# Designing a minibinder for a TrkA family potassium uptake protein

The target is a TrkA family potassium uptake protein from Leptospiraceae.

Target sequence: MNEKKIAVIGLGGFGKELVKCLHEEQHEVMAIDVNKDLIEDIKEDCTNAVCLDATDENVMKAQGLNEFDFVILAVADDFETLIITADILKRIGVKEIIARYQTELHVRILKMLGITHIFNPEEKAAKNMAEMFSHSNMRGSTIITEEFRIAELIVPKNFVGKTLGEVKLKEKYKLLLITIKRSKPNPLAKRKGDQPIEESIGIPSLHTQFRNNDVMVVFGAHDDVEKFLTTF

Starting binder: SRRRRIREIIREQMEQLKGSPEVQELLRELQEIADRSSRTRFILILAMLARDSVRKMMAAGHSEEEIFENAKLNLQSIVKVLNE

Structure prediction before any mutation:
Amino acid sequence: MNEKKIAVIGLGGFGKELVKCLHEEQHEVMAIDVNKDLIEDIKEDCTNAVCLDATDENVMKAQGLNEFDFVILAVADDFETLIITADILKRIGVKEIIARYQTELHVRILKMLGITHIFNPEEKAAKNMAEMFSHSNMRGSTIITEEFRIAELIVPKNFVGKTLGEVKLKEKYKLLLITIKRSKPNPLAKRKGDQPIEESIGIPSLHTQFRNNDVMVVFGAHDDVEKFLTTF
Amino acid sequence: SRRRRIREIIREQMEQLKGSPEVQELLRELQEIADRSSRTRFILILAMLARDSVRKMMAAGHSEEEIFENAKLNLQSIVKVLNE
Repeated sequence: MNEKKIAVIGLGGFGKELVKCLHEEQHEVMAIDVNKDLIEDIKEDCTNAVCLDATDENVMKAQGLNEFDFVILAVADDFETLIITADILKRIGVKEIIARYQTELHVRILKMLGITHIFNPEEKAAKNMAEMFSHSNMRGSTIITEEFRIAELIVPKNFVGKTLGEVKLKEKYKLLLITIKRSKPNPLAKRKGDQPIEESIGIPSLHTQFRNNDVMVVFGAHDDVEKFLTTF
Repeated sequence: SRRRRIREIIREQMEQLKGSPEVQELLRELQEIADRSSRTRFILILAMLARDSVRKMMAAGHSEEEIFENAKLNLQSIVKVLNE
């Protein structure tokens, strides 16, 4: 894994968690926020935590951000601050800017500024959660392209006891089985709500047998996944 | 207002003393004072983005109609974000 030098500006809920995750992955992480309490809270979870006003161009120039691989604008609920900061980063010559947005209106302005690497974590999380209510037999999915996804599908009852070769998943449903996630008891479970351990069975074969409560990890077209979900 | 008067003074000085190193330094200092407001900086950034969008489309060889329609959409978006 290549270590990166990353700055995260804005330590709201998403920014704080992003800093923690990047630090756990052994990246060099600078956390930036104007709020001293947020900086104090993050100090043990990043390489460097700096309390400063990101809209102050002189202060920002002093941080050496042009040497960073990525600068992530995670500011929420203050689009003026986000755009002023983004403009400063462009003028500093930051290599890669990744910017949070909330509306399509914001997307248009960011693209005009030349920032195309954008994200909306609330929208992504809400869509993922809403899918839980649309299909009780799907636990999640990851979009690969406009046409294809990887989906986690609860094994149908009529597959239980059959092999991959018998169900003919690819031929009948146009889904490629990547692996199966299989539950086993969590030996450390002490409380109601503690999760069982899920492990992948590795690379499946035509002899791989489906068991009750297996979760199939499949690759396929969006329409083929939807057809499977509504068939079973 | 004091801000309106300052802008008028700058305009007059630019017309009379354009090209002078001393005038350029004064104008830079006055621009810094006028641009300290985050709101003013935001508006100026948006205006420059609208101008730059037109320049880029012209350089890429887009038709006048395409440029006009895109500029209209950009200005509508700018007005909306300023009213947020």

All structures and binding effects described here are computed predictions, not measurements.

## The helical face around target Ile83 and Arg108

What happens when the binder takes phenylalanine 42 to leucine, asparagine 74 to glutamine, serine 77 to alanine and lysine 80 to leucine? On the target, Phe42 touches Phe79, Glu80 and Ile83; Asn74 meets Arg108 and Met112; Ser77 meets Arg108; and Lys80 meets Leu105.

The result is a large predicted loss against the template, the best design so far and here the starting one. The mutant has no reliable placement, and no single mutation can be blamed.

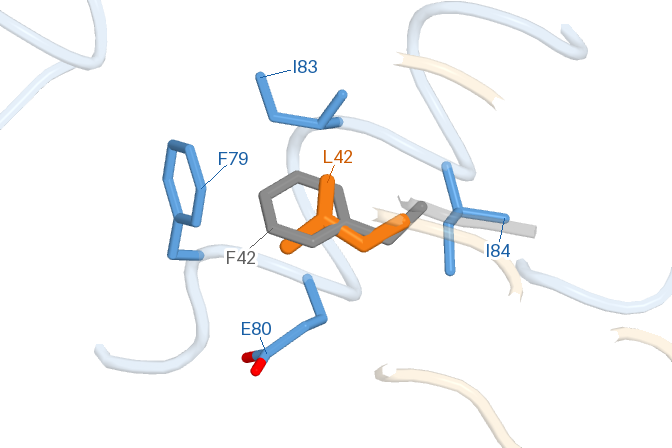
Phenylalanine 42 to leucine near target Phe79, Glu80, Ile83 and Ile84, with the old side chain gray, the new orange and the target's residues blue. Here and below, any dashes link polar atoms that lie close in one sampled model; the discussion ignores those that don't recur across predictions.

Binder Asn70 hydrogen-bonds to target Arg108. How does asparagine 70 to tyrosine fare?

It is predicted to weaken binding greatly, leaving the docking uncertain. The bulky ring probably cannot reproduce the small amide's hydrogen bond.

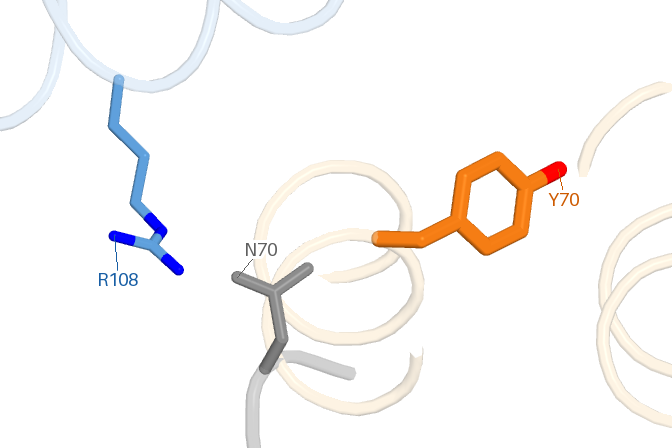
Asparagine 70 to tyrosine, overlaid on the template's pose, by target Arg108.

What about arginine 36 to threonine, leucine 73 to glutamate, asparagine 74 to aspartate and valine 79 to isoleucine? Leu73 and Asn74 contact target Arg108, Asn74 also meets Met112, and the others lack steady contacts.

This mutant is expected to be a far weaker binder, with no dependable pose. Adding acids near an arginine is evidently not enough in this combination.

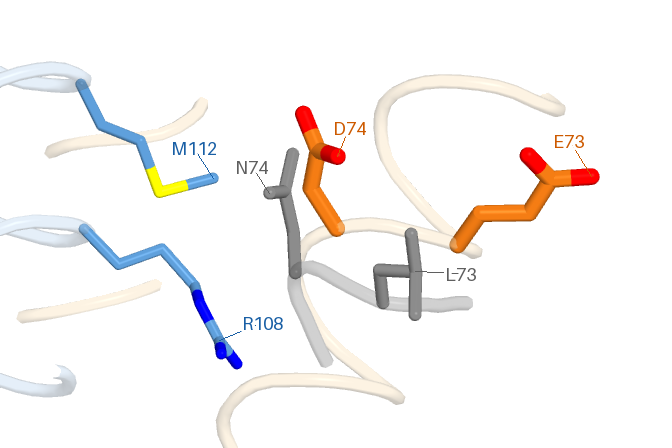
Leucine 73 to glutamate and asparagine 74 to aspartate, with target Arg108 and Met112.

Binder Ser77 rests against target Arg108. What does serine 77 to tryptophan do?

The modelled interaction gets much weaker, and no clear arrangement emerges. There may be too little room for an indole ring.

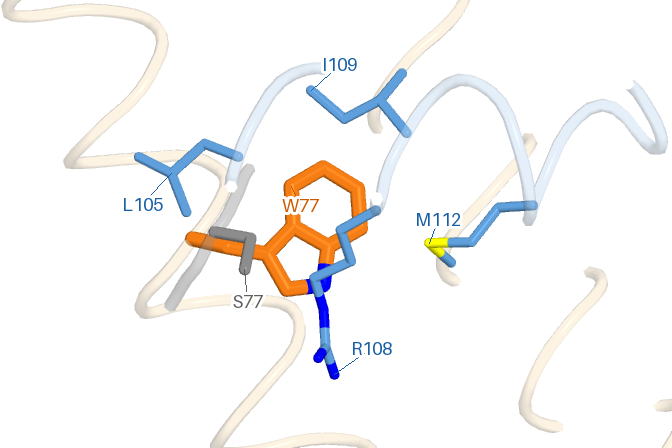
Serine 77 to tryptophan among target Leu105, Arg108, Ile109 and Met112.

How do methionine 48 to glutamine, histidine 62 to tyrosine, asparagine 74 to aspartate and lysine 80 to alanine fare together? The first two lack steady contacts, Asn74 hydrogen-bonds to target Arg108 and touches Met112, and Lys80 touches target Leu105.

They bring a predicted gain, and this mutant becomes the template. Asp74 forms a salt bridge with Arg108 while keeping Met112, Ala80 still touches Leu105, and binder Arg39 adds a backbone hydrogen bond to target Glu80. The new charge pair plausibly helps, but it is not isolated, and Asp74 also appeared in an unfavorable combination.

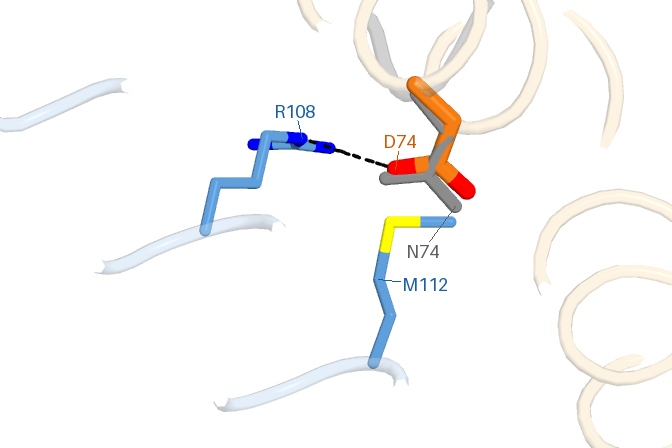
Asparagine 74 to aspartate beside target Arg108 and Met112.

## The nonpolar surface and its borders

Binder Ala80 lies against target Leu105. What follows from alanine 80 to glycine?

Predicted binding is about unchanged, so the template keeps alanine. Gly80 only grazes Leu105 and Arg39 loses its backbone hydrogen bond, but binder Leu73 and Ser77 settle against target Arg108, and Val81 against target Ile109, perhaps compensating.

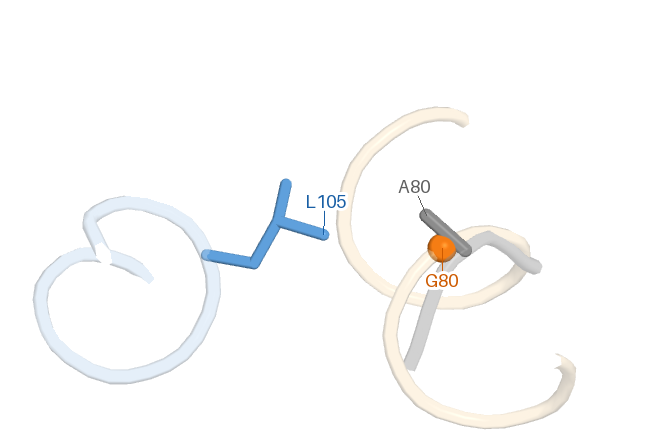
Alanine 80 to glycine beside target Leu105.

What is the effect of phenylalanine 42 to valine, where the ring touches target Glu80 and Ile83?

The mutation is computed to be unfavorable. Val42 keeps Glu80 but trades Ile83 for Ile84. Among other shifts, binder Leu46 moves from target Ile109 to Ile83, and Arg39 loses its backbone hydrogen bond. Valine probably fills the ring's space incompletely.

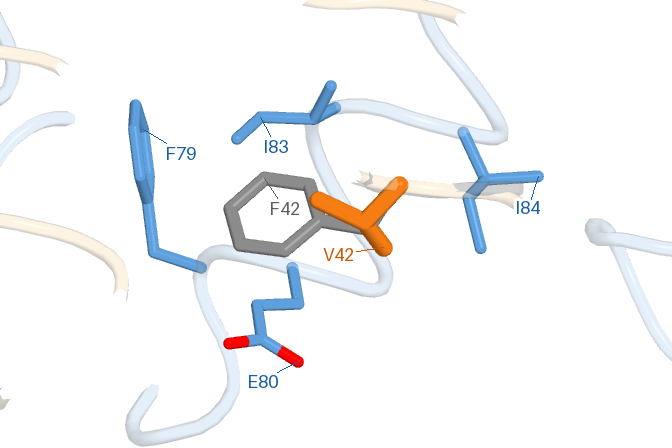
Phenylalanine 42 to valine with target Phe79, Glu80, Ile83 and Ile84.

Binder Ile78 just brushes target Ile109 and Met112. How does isoleucine 78 to arginine turn out?

A large predicted loss follows, without a trustworthy pose. A long, charged side chain likely suits these nonpolar surroundings poorly.

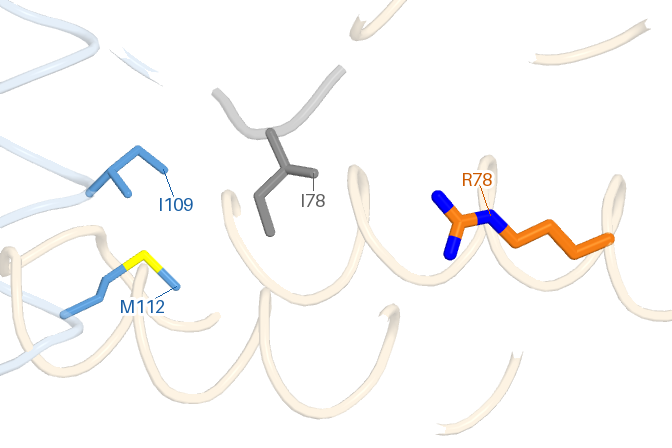
Isoleucine 78 to arginine, overlaid on the template's pose, by target Ile109 and Met112.

What comes of arginine 41 to isoleucine, phenylalanine 42 to tryptophan, asparagine 70 to glutamine and serine 77 to asparagine? On the target, Arg41 hydrogen-bonds to the Thr55 backbone and touches Ile84, Phe42 meets Glu80 and Ile83, Asn70 bonds to Arg108, and Ser77 grazes Leu105, Arg108 and Ile109.

Binding is predicted to weaken sharply, and the placement is unresolved. Disturbed hydrogen bonds or crowding could be responsible.

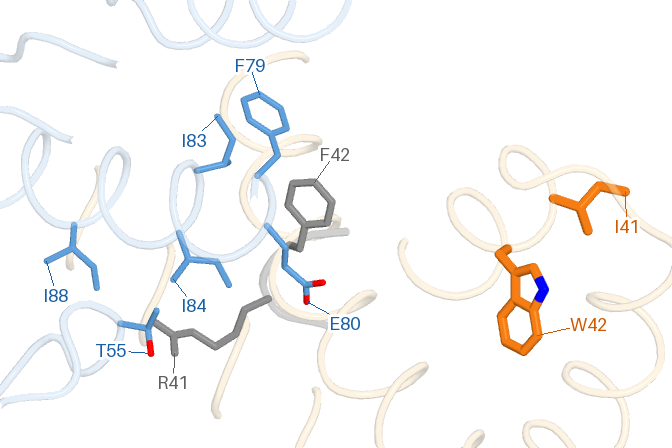
Arginine 41 to isoleucine and phenylalanine 42 to tryptophan, overlaid on the template's pose, near target Thr55, Glu80, Ile83 and Ile84.

And arginine 41 to glutamine, leucine 73 to isoleucine, serine 77 to glutamine and alanine 80 to valine? Arg41 contacts target Thr55 and Ile84, Leu73 and Ser77 skim target Arg108, and Ala80 touches target Leu105.

The set is computed to be very unfavorable, with no settled docking. Glutamine may fall short of Thr55, though the other mutations could matter as much.

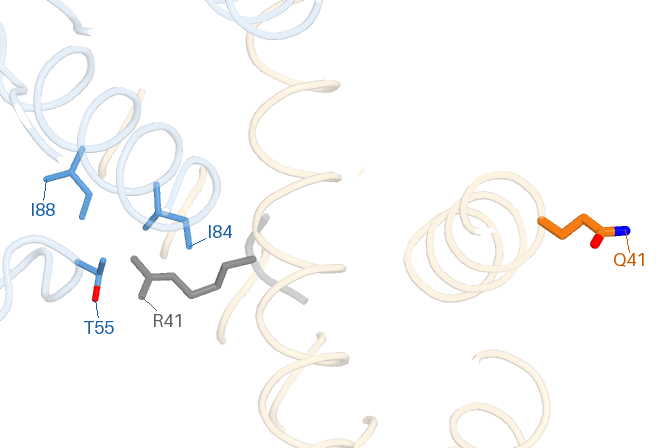
Arginine 41 to glutamine, overlaid on the template's pose, near target Thr55, Ile84 and Ile88.

What results from arginine 39 to alanine, leucine 46 to threonine, isoleucine 78 to threonine and glutamate 84 to lysine? Arg39 salt-bridges target Glu80, Leu46 and more faintly Ile78 touch target Ile109, and Glu84 hydrogen-bonds to target His106.

A much weaker binder is expected, and its contacts cannot be assigned. Giving up polar partnerships and nonpolar bulk together may be the cause.

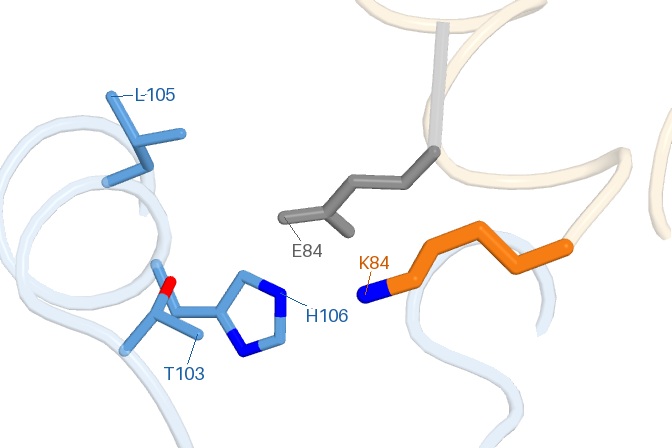
Glutamate 84 to lysine, overlaid on the template's pose, near target Thr103, Leu105 and His106.

How does isoleucine 78 to alanine fare, given isoleucine's light contact with target Ile109 and Met112?

The modelled interaction gets far weaker and lacks a definite pose. Since arginine and the threonine-containing mutant also fare poorly, isoleucine's nonpolar bulk may support the binder's own helix packing.

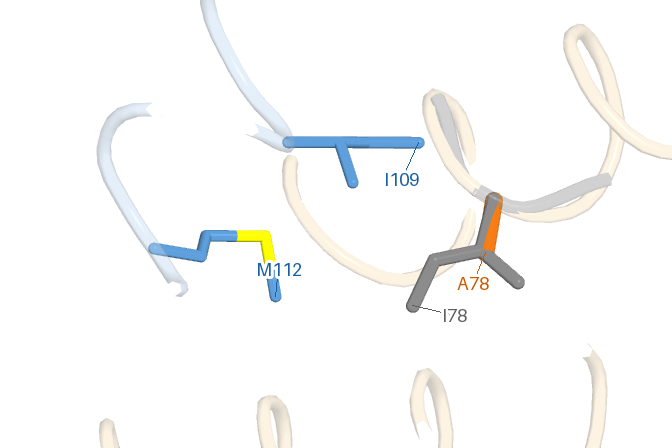
Isoleucine 78 to alanine beside target Ile109 and Met112.

What happens with leucine 46 to phenylalanine, leucine 49 to methionine, leucine 73 to valine and glutamate 84 to lysine? On the target, Leu46 meets Ile109, Leu49 meets Met112 and Leu113, Leu73 grazes Arg108, and Glu84 bonds to His106.

The predicted loss is large, with no credible placement. Altered packing or the charge reversal might explain it, but their effects cannot be separated.

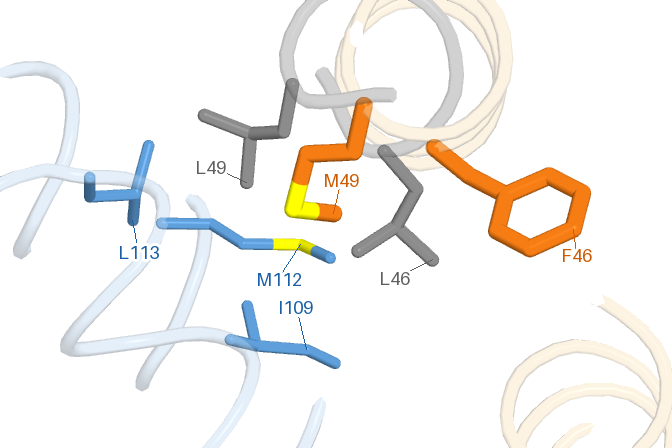
Leucine 46 to phenylalanine and leucine 49 to methionine, with target Ile109, Met112 and Leu113.

Binder Ser77 lightly touches target Leu105, Arg108 and Ile109. What does serine 77 to proline do?

It is computed to be strongly unfavorable, leaving the complex ill-defined. Proline lacks a backbone amide hydrogen and probably distorts the binder's fourth helix.

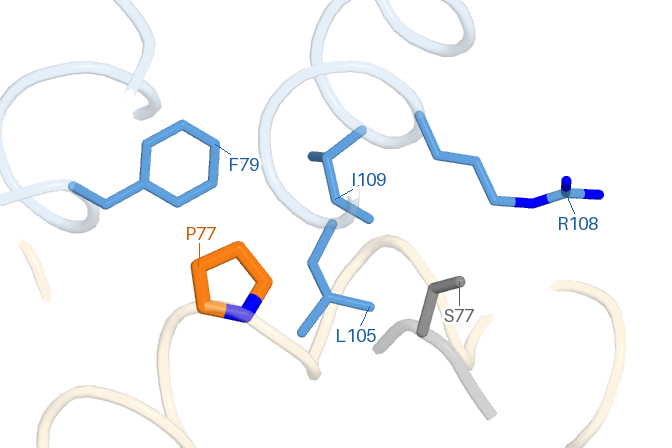
Serine 77 to proline, overlaid on the template's pose, near target Phe79, Leu105, Arg108 and Ile109.

## The binder's loop and third helix

How do serine 38 to tyrosine, leucine 73 to glutamine, alanine 80 to phenylalanine and glutamate 84 to serine combine? Loop residues Ser38 and Glu84 hydrogen-bond to target Glu80 and His106 respectively, Leu73 skims target Arg108, and Ala80 meets target Leu105.

They are predicted to weaken binding greatly, and no firm pose remains. The new rings may crowd the interface, or hydrogen bonds may be lost.

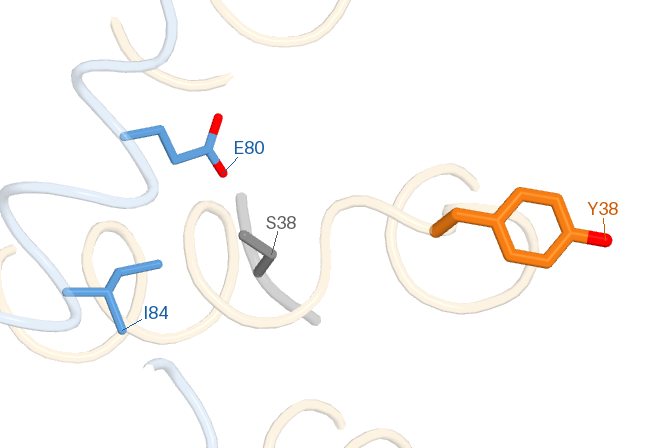
Serine 38 to tyrosine, overlaid on the template's pose, near target Glu80 and Ile84.

What about serine 38 to threonine, arginine 39 to tyrosine, isoleucine 45 to phenylalanine and aspartate 74 to asparagine? Ser38 and Arg39 bond to target Glu80, Ile45 touches target Ile84 and Asp87, and Asp74 contacts target Arg108 and Met112.

This mutant is expected to be a much weaker binder, of uncertain orientation. Removing the salt-bridging charges at 39 and 74 is one possible reason.

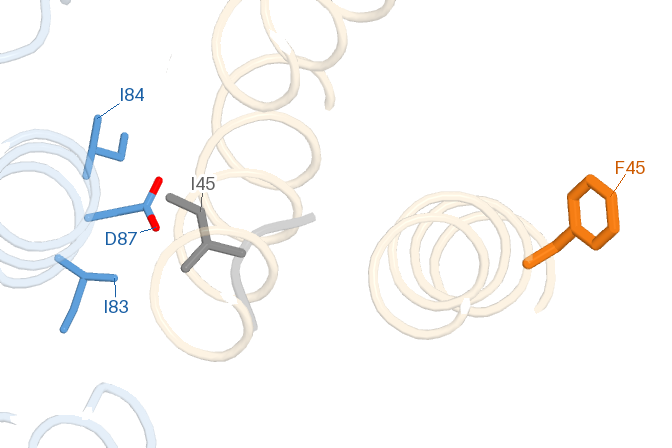
Isoleucine 45 to phenylalanine, overlaid on the template's pose, near target Ile83, Ile84 and Asp87.

Leu49, on the binder's third helix, lies against target Met112 and Leu113. What follows from leucine 49 to lysine?

The modelled interaction gets much stronger, and this mutant becomes the template. Lys49 keeps both contacts, presumably through its hydrocarbon stem. Binder Leu73 and Ile78 close onto target Arg108 and Met112 respectively, while Arg39 loses its backbone hydrogen bond. Snugger packing may contribute, but the contacts do not fully explain so large a gain.

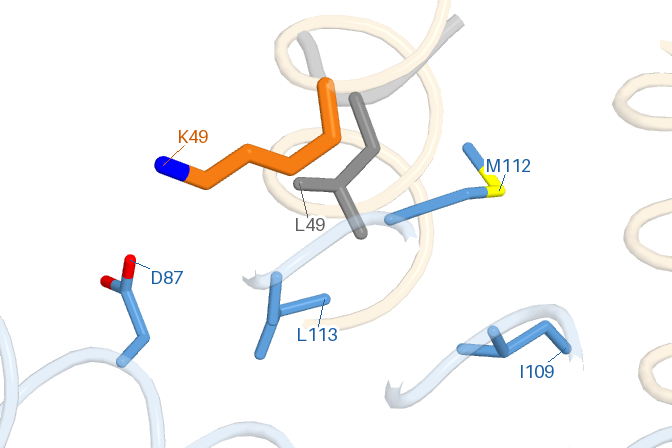
Leucine 49 to lysine with target Asp87, Ile109, Met112 and Leu113.

## The whole interface

The best design, a large predicted gain over the start, carries methionine 48 to glutamine, leucine 49 to lysine, histidine 62 to tyrosine, asparagine 74 to aspartate and lysine 80 to alanine.

Final binder: SRRRRIREIIREQMEQLKGSPEVQELLRELQEIADRSSRTRFILILAQKARDSVRKMMAAGYSEEEIFENAKLDLQSIVAVLNE

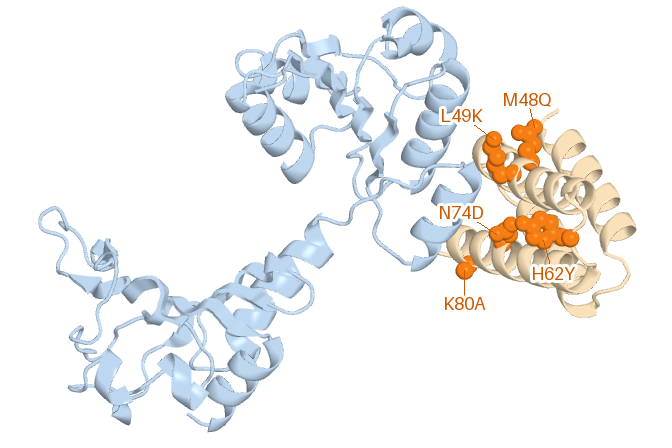
The final complex, with the target pale blue, the binder pale orange and side chains that differ from the start as orange spheres.

The predictions favor nonpolar packing bordered by polar partners. On and just before the binder's third helix, they favor Arg39 by target Glu80, Arg41 reaching the target's Thr55 backbone, the Phe42 ring on target Ile83, and Ile45 on target Ile84 and Asp87. Lys49, across target Met112 and Leu113, is the only mutation with a predicted gain on its own.

On the fourth helix, they favor the Asn70 amide and Asp74 carboxylate around target Arg108, nonpolar Leu73, Ile78 and Val81, a small serine at 77, and alanine or glycine at 80, though several of these preferences rest only on contacts or combined mutations. They disfavor valine at 42, tyrosine at 70, tryptophan or proline at 77, and shrinking or charging position 78.